Interviewer: The target is a Knr4/Smi1-like domain-containing protein: MRLLARNAPACHARLNPPADPAALRRAEQETGRPLSEGLAGWWRAADGVSPTRPTVGETPFRLFPYGCDPYPVAEALTRRKQYLRALRDTVPPPLADTLEGWLTRCGQDRAGTYYPHDATPLWLPQWLPVAGDGLGGGLFVDLRAGDQYGCVVRHGTMSHGPKPSWPDMETLLAHVADTLEELGRDGDC

The starting nanobody is: EVQLVESGGGVVQPGGSLRLSCAASGFTLGFYFMYWYRQAAGIERELIASILPGDYKNYVDSVKGRFTISRDNSENTMYLQMNSLRAEDTGLYYCARVTRPGFLSTKVYYYWGQGTLVTVSS

Modelled complex:
């Protein structure tokens, strides 16, 4: 956080104030899982970023890798609900019970478990979207138990990556800080 | 390329049994939501059984206790064991795999086999 203010003040100015503690508790209630320490720490420091300004003829700089900006907690929860509703709304009524049972079973899989690209695009209740690219892709944190609890996974519009892109939010944020140090030598957002 | 090929249909007397097969190619069947549907003449296709990854199974009430869905991942093949067949079980039986074009899509696209005919008659 302090590195962002020093190295990229325009990017730092886009950071929202810290998330409301009640919003963090709501995220834990809705996912049914504790937030990883790195994710909770991030949102306690900044509740995502404000929208990028429209710039005619230029690609807006995005704070997170893969052209992503981090979501406020409220947006993360809204997106999670949208992804789950879309999956549930397209499933025929007899399968609706099967799908809910299967989602419950998947919640017992270890964090970082891969579900193949050609599968129906899935969203699990314990997958919390944390950043988006504005095109339907983004990053999520997998809050299921196991050695990879709190890992960060990239997803496209139809599938998620075969393995986590970062082992935790701390590692992602360290990468962001390193990138901003390089930009601080050459310019601003 | 995704392909589903059903086999094992035929003519059988009421009370008889048949085992249907659905051979899959172009994907790993065990990682997908897979279904059996059937279609009687003049009626819409109806879902009759599902098997999800980890062998999570479900059936509609009209076939519970008589039909069993299963799969053999080493053969990439799904099965439907049909026992105690009745005249109302007559129809064209399809296996299906479902896909969606994105996480927010409400459209669902089915990959169907060609079907295998089951006739239950005296």
């Amino acid at each position: 956080m302090r590195l962002l203010a020093r190295n990229a003040p325009a990017c730092h100015a886009r950071l929202n104030p810290p998330a409301d503690p009640a919003a963090l508790r709501r995220a834990e209630q809705e996912t049914g899982r504790p937030l990883s320490e790195g994710l909770a720490g991030w949102w306690r420091a900044a509740d995502g970023v404000s929208p990028t300004r429209p710039t005619v003829g230029e690609t807006p700089f995005r704070l997170f890798p893969y052209g992503c900006d981090p979501y406020p907690v409220a947006e993360a929860l809204t997106r999670r609900k949208q992804y789950l509703r879309a999956l549930r709304d397209t499933v025929p009524p007899p399968l609706a019970d099967t799908l809910e049972g299967w989602l419950t079973r998947c919640g017992q899989d270890r964090a970082g478990t891969y579900y193949p690209h050609d599968a129906t695009p899935l969203w699990l209740p314990q997958w919390l979207p944390v950043a988006g690219d504005g095109l339907g892709g983004g990053l999520f944190v997998d809050l299921r138990a196991g050695d990879q609890y709190g890992c960060v996974v990239r997803h496209g519009t139809m599938s998620h990556g075969p393995k986590p892109s970062w082992p935790d939010m701390e590692t992602l944020l360290a990468h962001v800080a390193d990138t901003l140090e390089e930009l601080g030598r050459d310019g601003d957002c | 390329e995704v392909q589903l090929v059903e086999s094992g249909g035929g003519v059988v007397q009421p009370g008889g049994s048949l085992r249907l097969s659905c051979a899959a190619s172009g994907f790993t069947l065990g990682f997908y939501f897979m279904y059996w549907y059937r279609q009687a003449a003049g009626i819409e296709r109806e879902l009759i059984a599902s098997i999800l990854p980890g062998d999570y199974k479900n059936y509609v009430d009209s076939v519970k206790g008589r039909f069993t869905i299963s799969r053999d991942n080493s053969e990439n093949t799904m099965y439907l064991q049909m026992n105690s067949l009745r005249a109302e079980d007559t129809g064209l039986y399809y296996c299906a795999r479902v896909t969606r074009p994105g996480f927010l899509s409400t459209k669902v696209y089915y990959y169907w086999g060609q079907g295998t005919l089951v006739t239950v008659s005296s």

Designer: All structures and binding outcomes here are predictions, with no measurements behind them.

Interviewer: Numbering each chain sequentially, what does R100→P in the nanobody's CDR3 do?

Designer: It gives a poorer predicted binder. R100 lies against target L87, T90, T120 and P121 and hydrogen-bonds to the P121 backbone. Proline lacks that reach and cannot donate the bond, which may matter, but the mutant has no reliable pose to inspect.

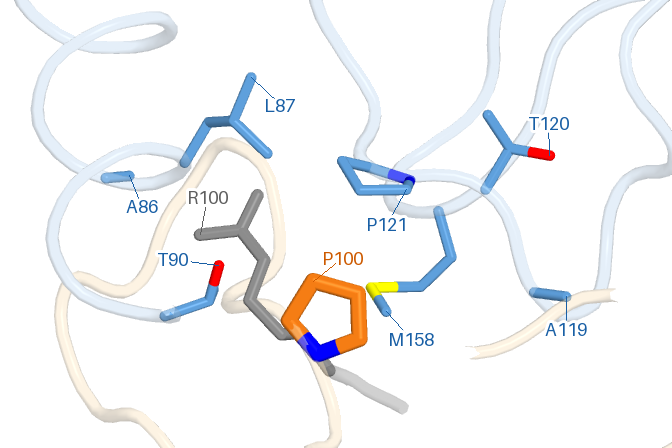
R100→P, with the old side chain gray, the new one orange and target residues, including L87, T90 and P121, blue. In every panel, a dashed line is a polar contact in that particular model; the text goes by what most predictions agree on, which may be fewer bonds.

Interviewer: And R100→L?

Designer: This is also a poorer predicted binder than the start. Leucine offers hydrocarbon surface but gives up arginine's hydrogen bond. Where it would sit is uncertain.

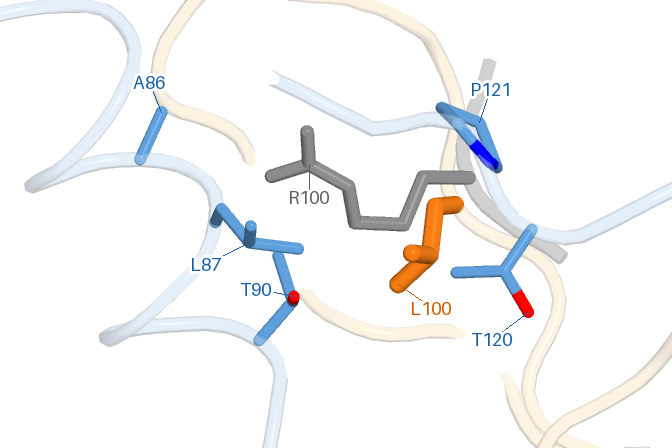
R100→L beside target A86, L87, T90, T120 and P121.

Interviewer: What about Y35→F + F103→S, in CDR1 and CDR3?

Designer: That pair makes a far poorer predicted binder, with no dependable placement. Y35 touches target L95, while F103 nestles among target Y83, P121 to W123, and H155 to S159. I suspect the loss of that well-surrounded ring, though neither mutation is tested alone.

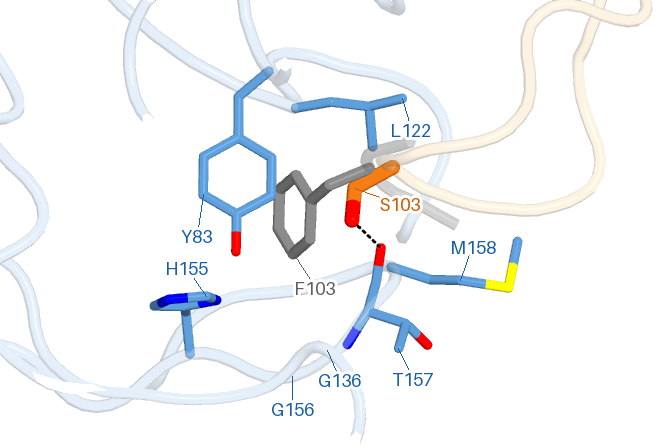
F103→S among target residues including Y83, L122, H155 and M158.

Interviewer: How does F33→D + Y110→V, in the same loops, fare?

Designer: It is a much poorer predicted binder, and its contacts are unresolved. F33 rests on target L99 and W102, whereas Y110 only grazes target P92. A charge against that hydrophobic helix face is probably costly, but the valine could contribute too.

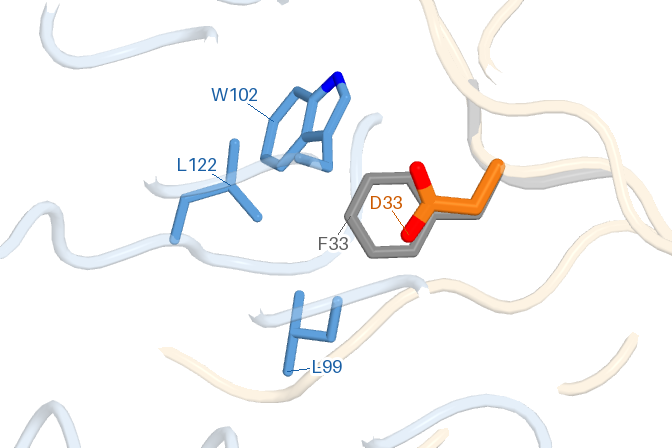
F33→D, overlaid on the earlier pose, with target L99, W102 and L122.

Interviewer: Suppose CDR3 takes R100→Y.

Designer: Then we get a far poorer predicted binder. A rigid ring may not fit where the flexible arginine runs between target T90 and P121, although no trustworthy pose confirms that.

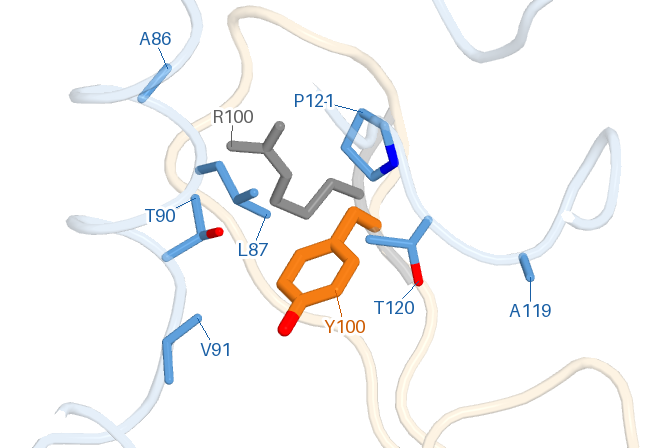
R100→Y near target L87, T90, V91 and P121.

Interviewer: And F33→L in CDR1?

Designer: A poorer predicted binder results, with no clear docking. Leucine is still hydrophobic, so target L99 and W102 may prefer phenylalanine's larger, flat surface.

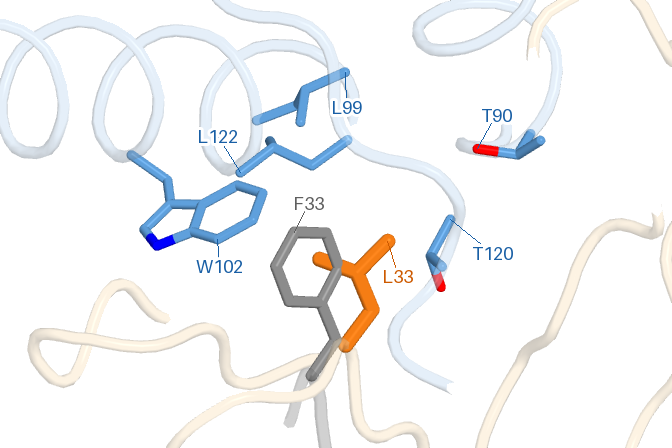
F33→L with target residues including L99, W102 and L122.

Interviewer: What comes of G102→P in CDR3?

Designer: A much poorer predicted binder, so the start remains the current lead. Glycine only brushes target P121, T157 and M158, and the mutant cannot be placed reliably. Proline may forbid a backbone shape that positions the neighbouring F103.

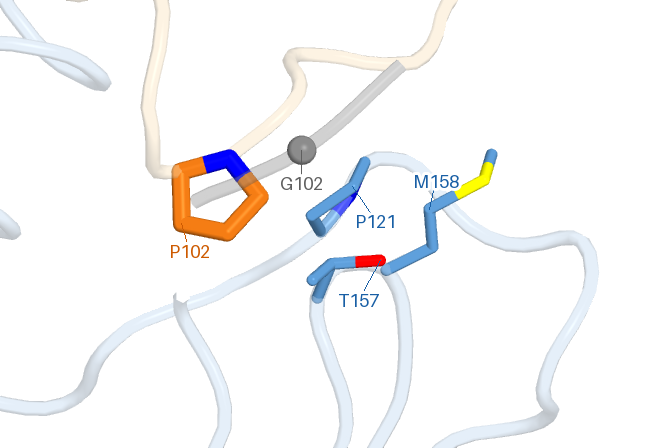
G102→P, superimposed on the earlier pose, near target P121, T157 and M158.

Interviewer: How about Y32→L + R100→L, in CDR1 and CDR3?

Designer: Together they make a better predicted binder, which becomes the current lead. L32 keeps tyrosine's contact with target D118 but drops A119. L100 meets target A86, T90 and P121 without arginine's hydrogen bond. Elsewhere, F33 reaches target V91, V98 meets target T90, and Y35 hydrogen-bonds to that threonine's backbone. V98 loses its backbone bond to target T120, while L52 and F103 lose target T98 and G156, respectively.

Since R100→L alone is a setback, Y32→L evidently helps in its company, perhaps by letting the interface resettle. Its effect alone is unknown.

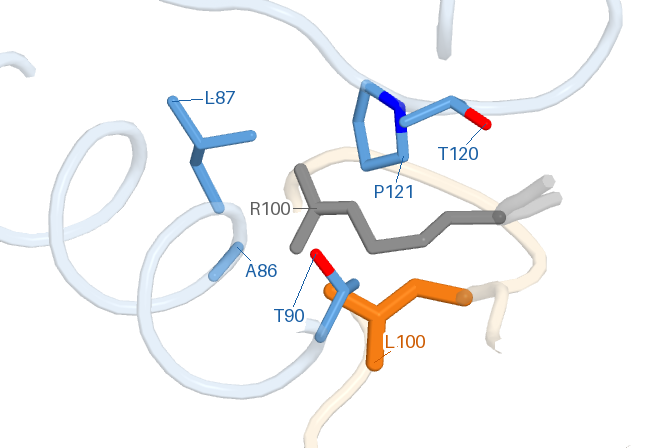
R100→L, one mutation of the pair, with target A86, T90 and P121 among its neighbours.

Interviewer: From that lead, what does L100→F do?

Designer: It yields a far poorer predicted binder that has no convincing pose. As with tyrosine, the space by target A86, T90 and P121 seems ill suited to an aromatic ring.

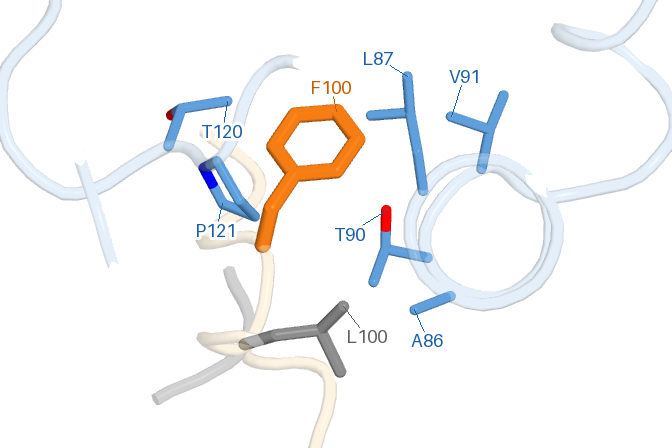
L100→F near target A86, L87, T90 and P121.

Interviewer: The next step is T28→V + Y35→V, both in CDR1.

Designer: That is a poorer predicted binder. T28 hardly reaches target D118, but Y35 bonds to the target T90 backbone and lies against P92 and L95. Neither valine holds a steady contact. The nanobody shifts, gaining some contacts, including a salt bridge from R97 to target D118, and losing others, such as F33 with target L87. Losing tyrosine's reach is the likelier cause, though it isn't isolated.

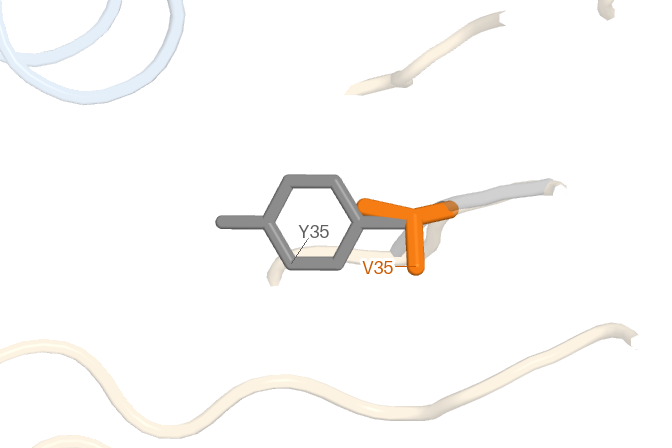
Y35→V, with the old binder laid onto the new pose and no target residue close enough to draw.

Interviewer: And Y35→L + V98→H, in CDR1 and CDR3?

Designer: They produce a much poorer predicted binder, of uncertain pose. Both original residues contact target T90. Leucine cannot supply tyrosine's hydrogen bond, and histidine is bulkier and more polar than valine, so either could be responsible.

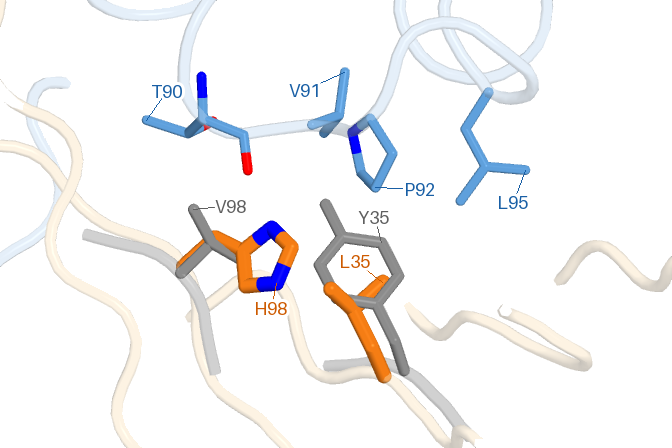
Y35→L + V98→H beside target T90, V91, P92 and L95.

Interviewer: What happens with G26→Y in CDR1?

Designer: It is a comparable predicted binder and isn't kept. Neither residue makes lasting contact with the target. A bond appears between the binder's G54 backbone and target R105, without evident benefit.

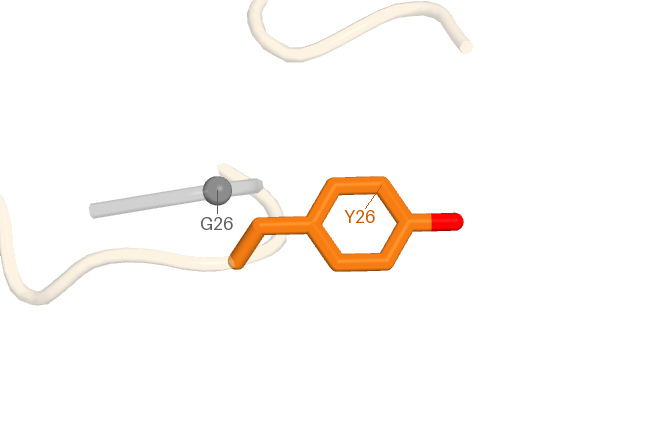
G26→Y, with no target residue near enough to show.

Interviewer: What about L52→I in CDR2?

Designer: This one is a far poorer predicted binder. L52 leans on target W102. Isoleucine branches closer to the backbone, which might disturb that fit, but its pose is too uncertain to explain so large an effect.

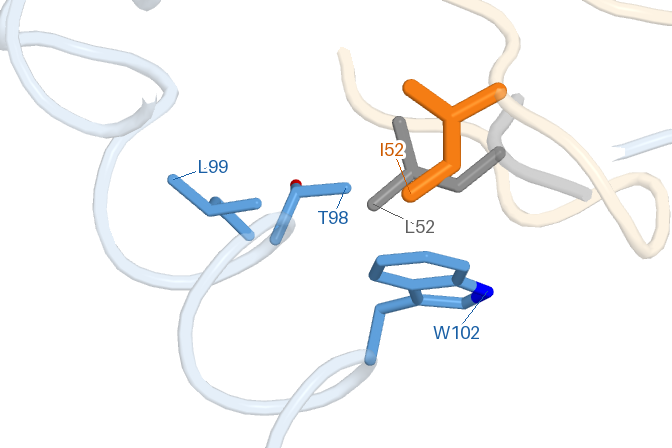
L52→I next to target T98, L99 and W102.

Interviewer: And G54→R in the same loop?

Designer: It gives a better predicted binder and joins the current lead. Glycine merely skims target R105, whereas arginine reaches D109 in a target loop and forms a salt bridge. That charge pairing plausibly outweighs the lost contact between Y35 and target L95.

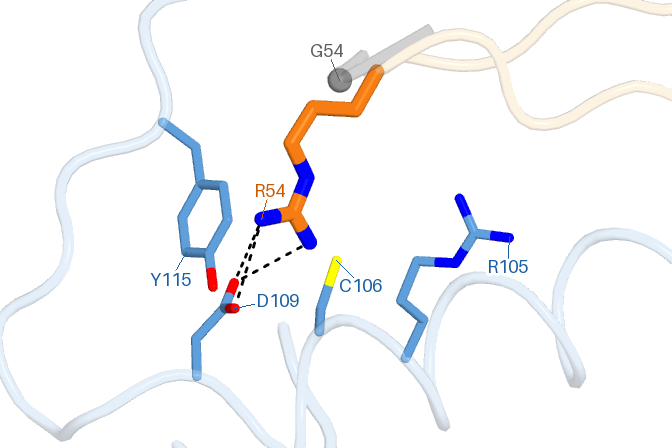
G54→R with target R105, C106, D109 and Y115.

Interviewer: How does N58→T, also in CDR2, compare?

Designer: It is a much poorer predicted binder. N58 touches target L95 and T98; threonine keeps only T98, adding a hydrogen bond to it. Y35 regains target L95 but loses its bond to T90, while L47 and F103 lose target P92 and M158, respectively. Those scattered losses may outweigh the new bond.

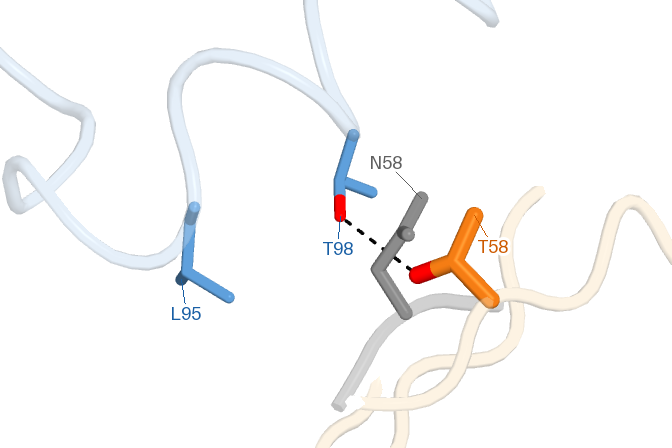
N58→T beside target L95 and T98.

Interviewer: What does L52→F do?

Designer: It makes a better predicted binder and is carried forward. Phenylalanine retains leucine's contacts in this lead, target L99 and W102, and adds T98, while Y35 recovers target L95. A broad ring seems to cover this helix face better than leucine or isoleucine.

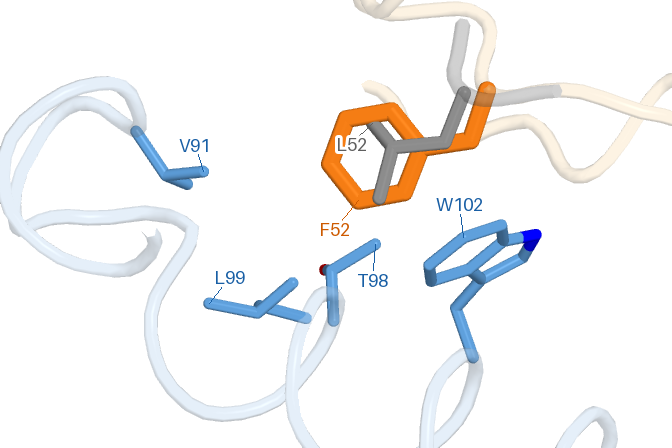
L52→F with target V91, T98, L99 and W102.

Interviewer: Which design comes out best overall?

Designer: The one carrying Y32→L + L52→F + G54→R + R100→L. It is a far better predicted binder than the start, with an interface modelled at moderate confidence: EVQLVESGGGVVQPGGSLRLSCAASGFTLGFLFMYWYRQAAGIERELIASIFPRDYKNYVDSVKGRFTISRDNSENTMYLQMNSLRAEDTGLYYCARVTLPGFLSTKVYYYWGQGTLVTVSS

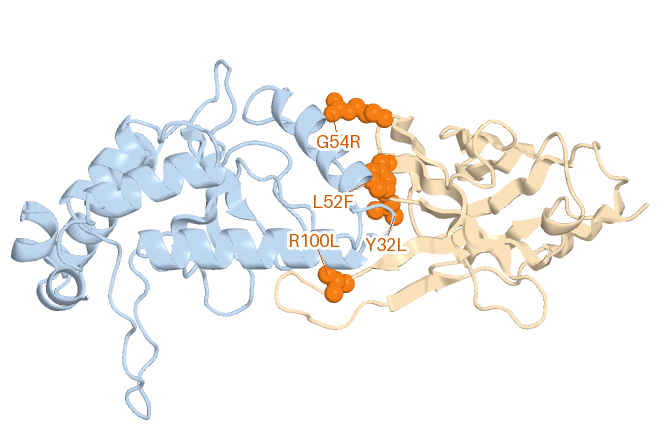
The final complex, with the target pale blue, the binder pale orange and the changed side chains as orange spheres.

Interviewer: So what does this target want from a binder?

Designer: The predictions favor aromatic rings at binder positions 33, 52 and 56 against the target helix bearing T98, L99 and W102, with arginine at 54 to reach target D109. They favor keeping F103 among target Y83, L122 and W123, and Y35 bonded to the target T90 backbone, though both were changed only in paired mutations. At 100, leucine is favored when accompanied by L32.

They argue against aromatic rings at 100, proline at 100 or 102, a smaller or acidic residue at 33, isoleucine at 52 and threonine at 58.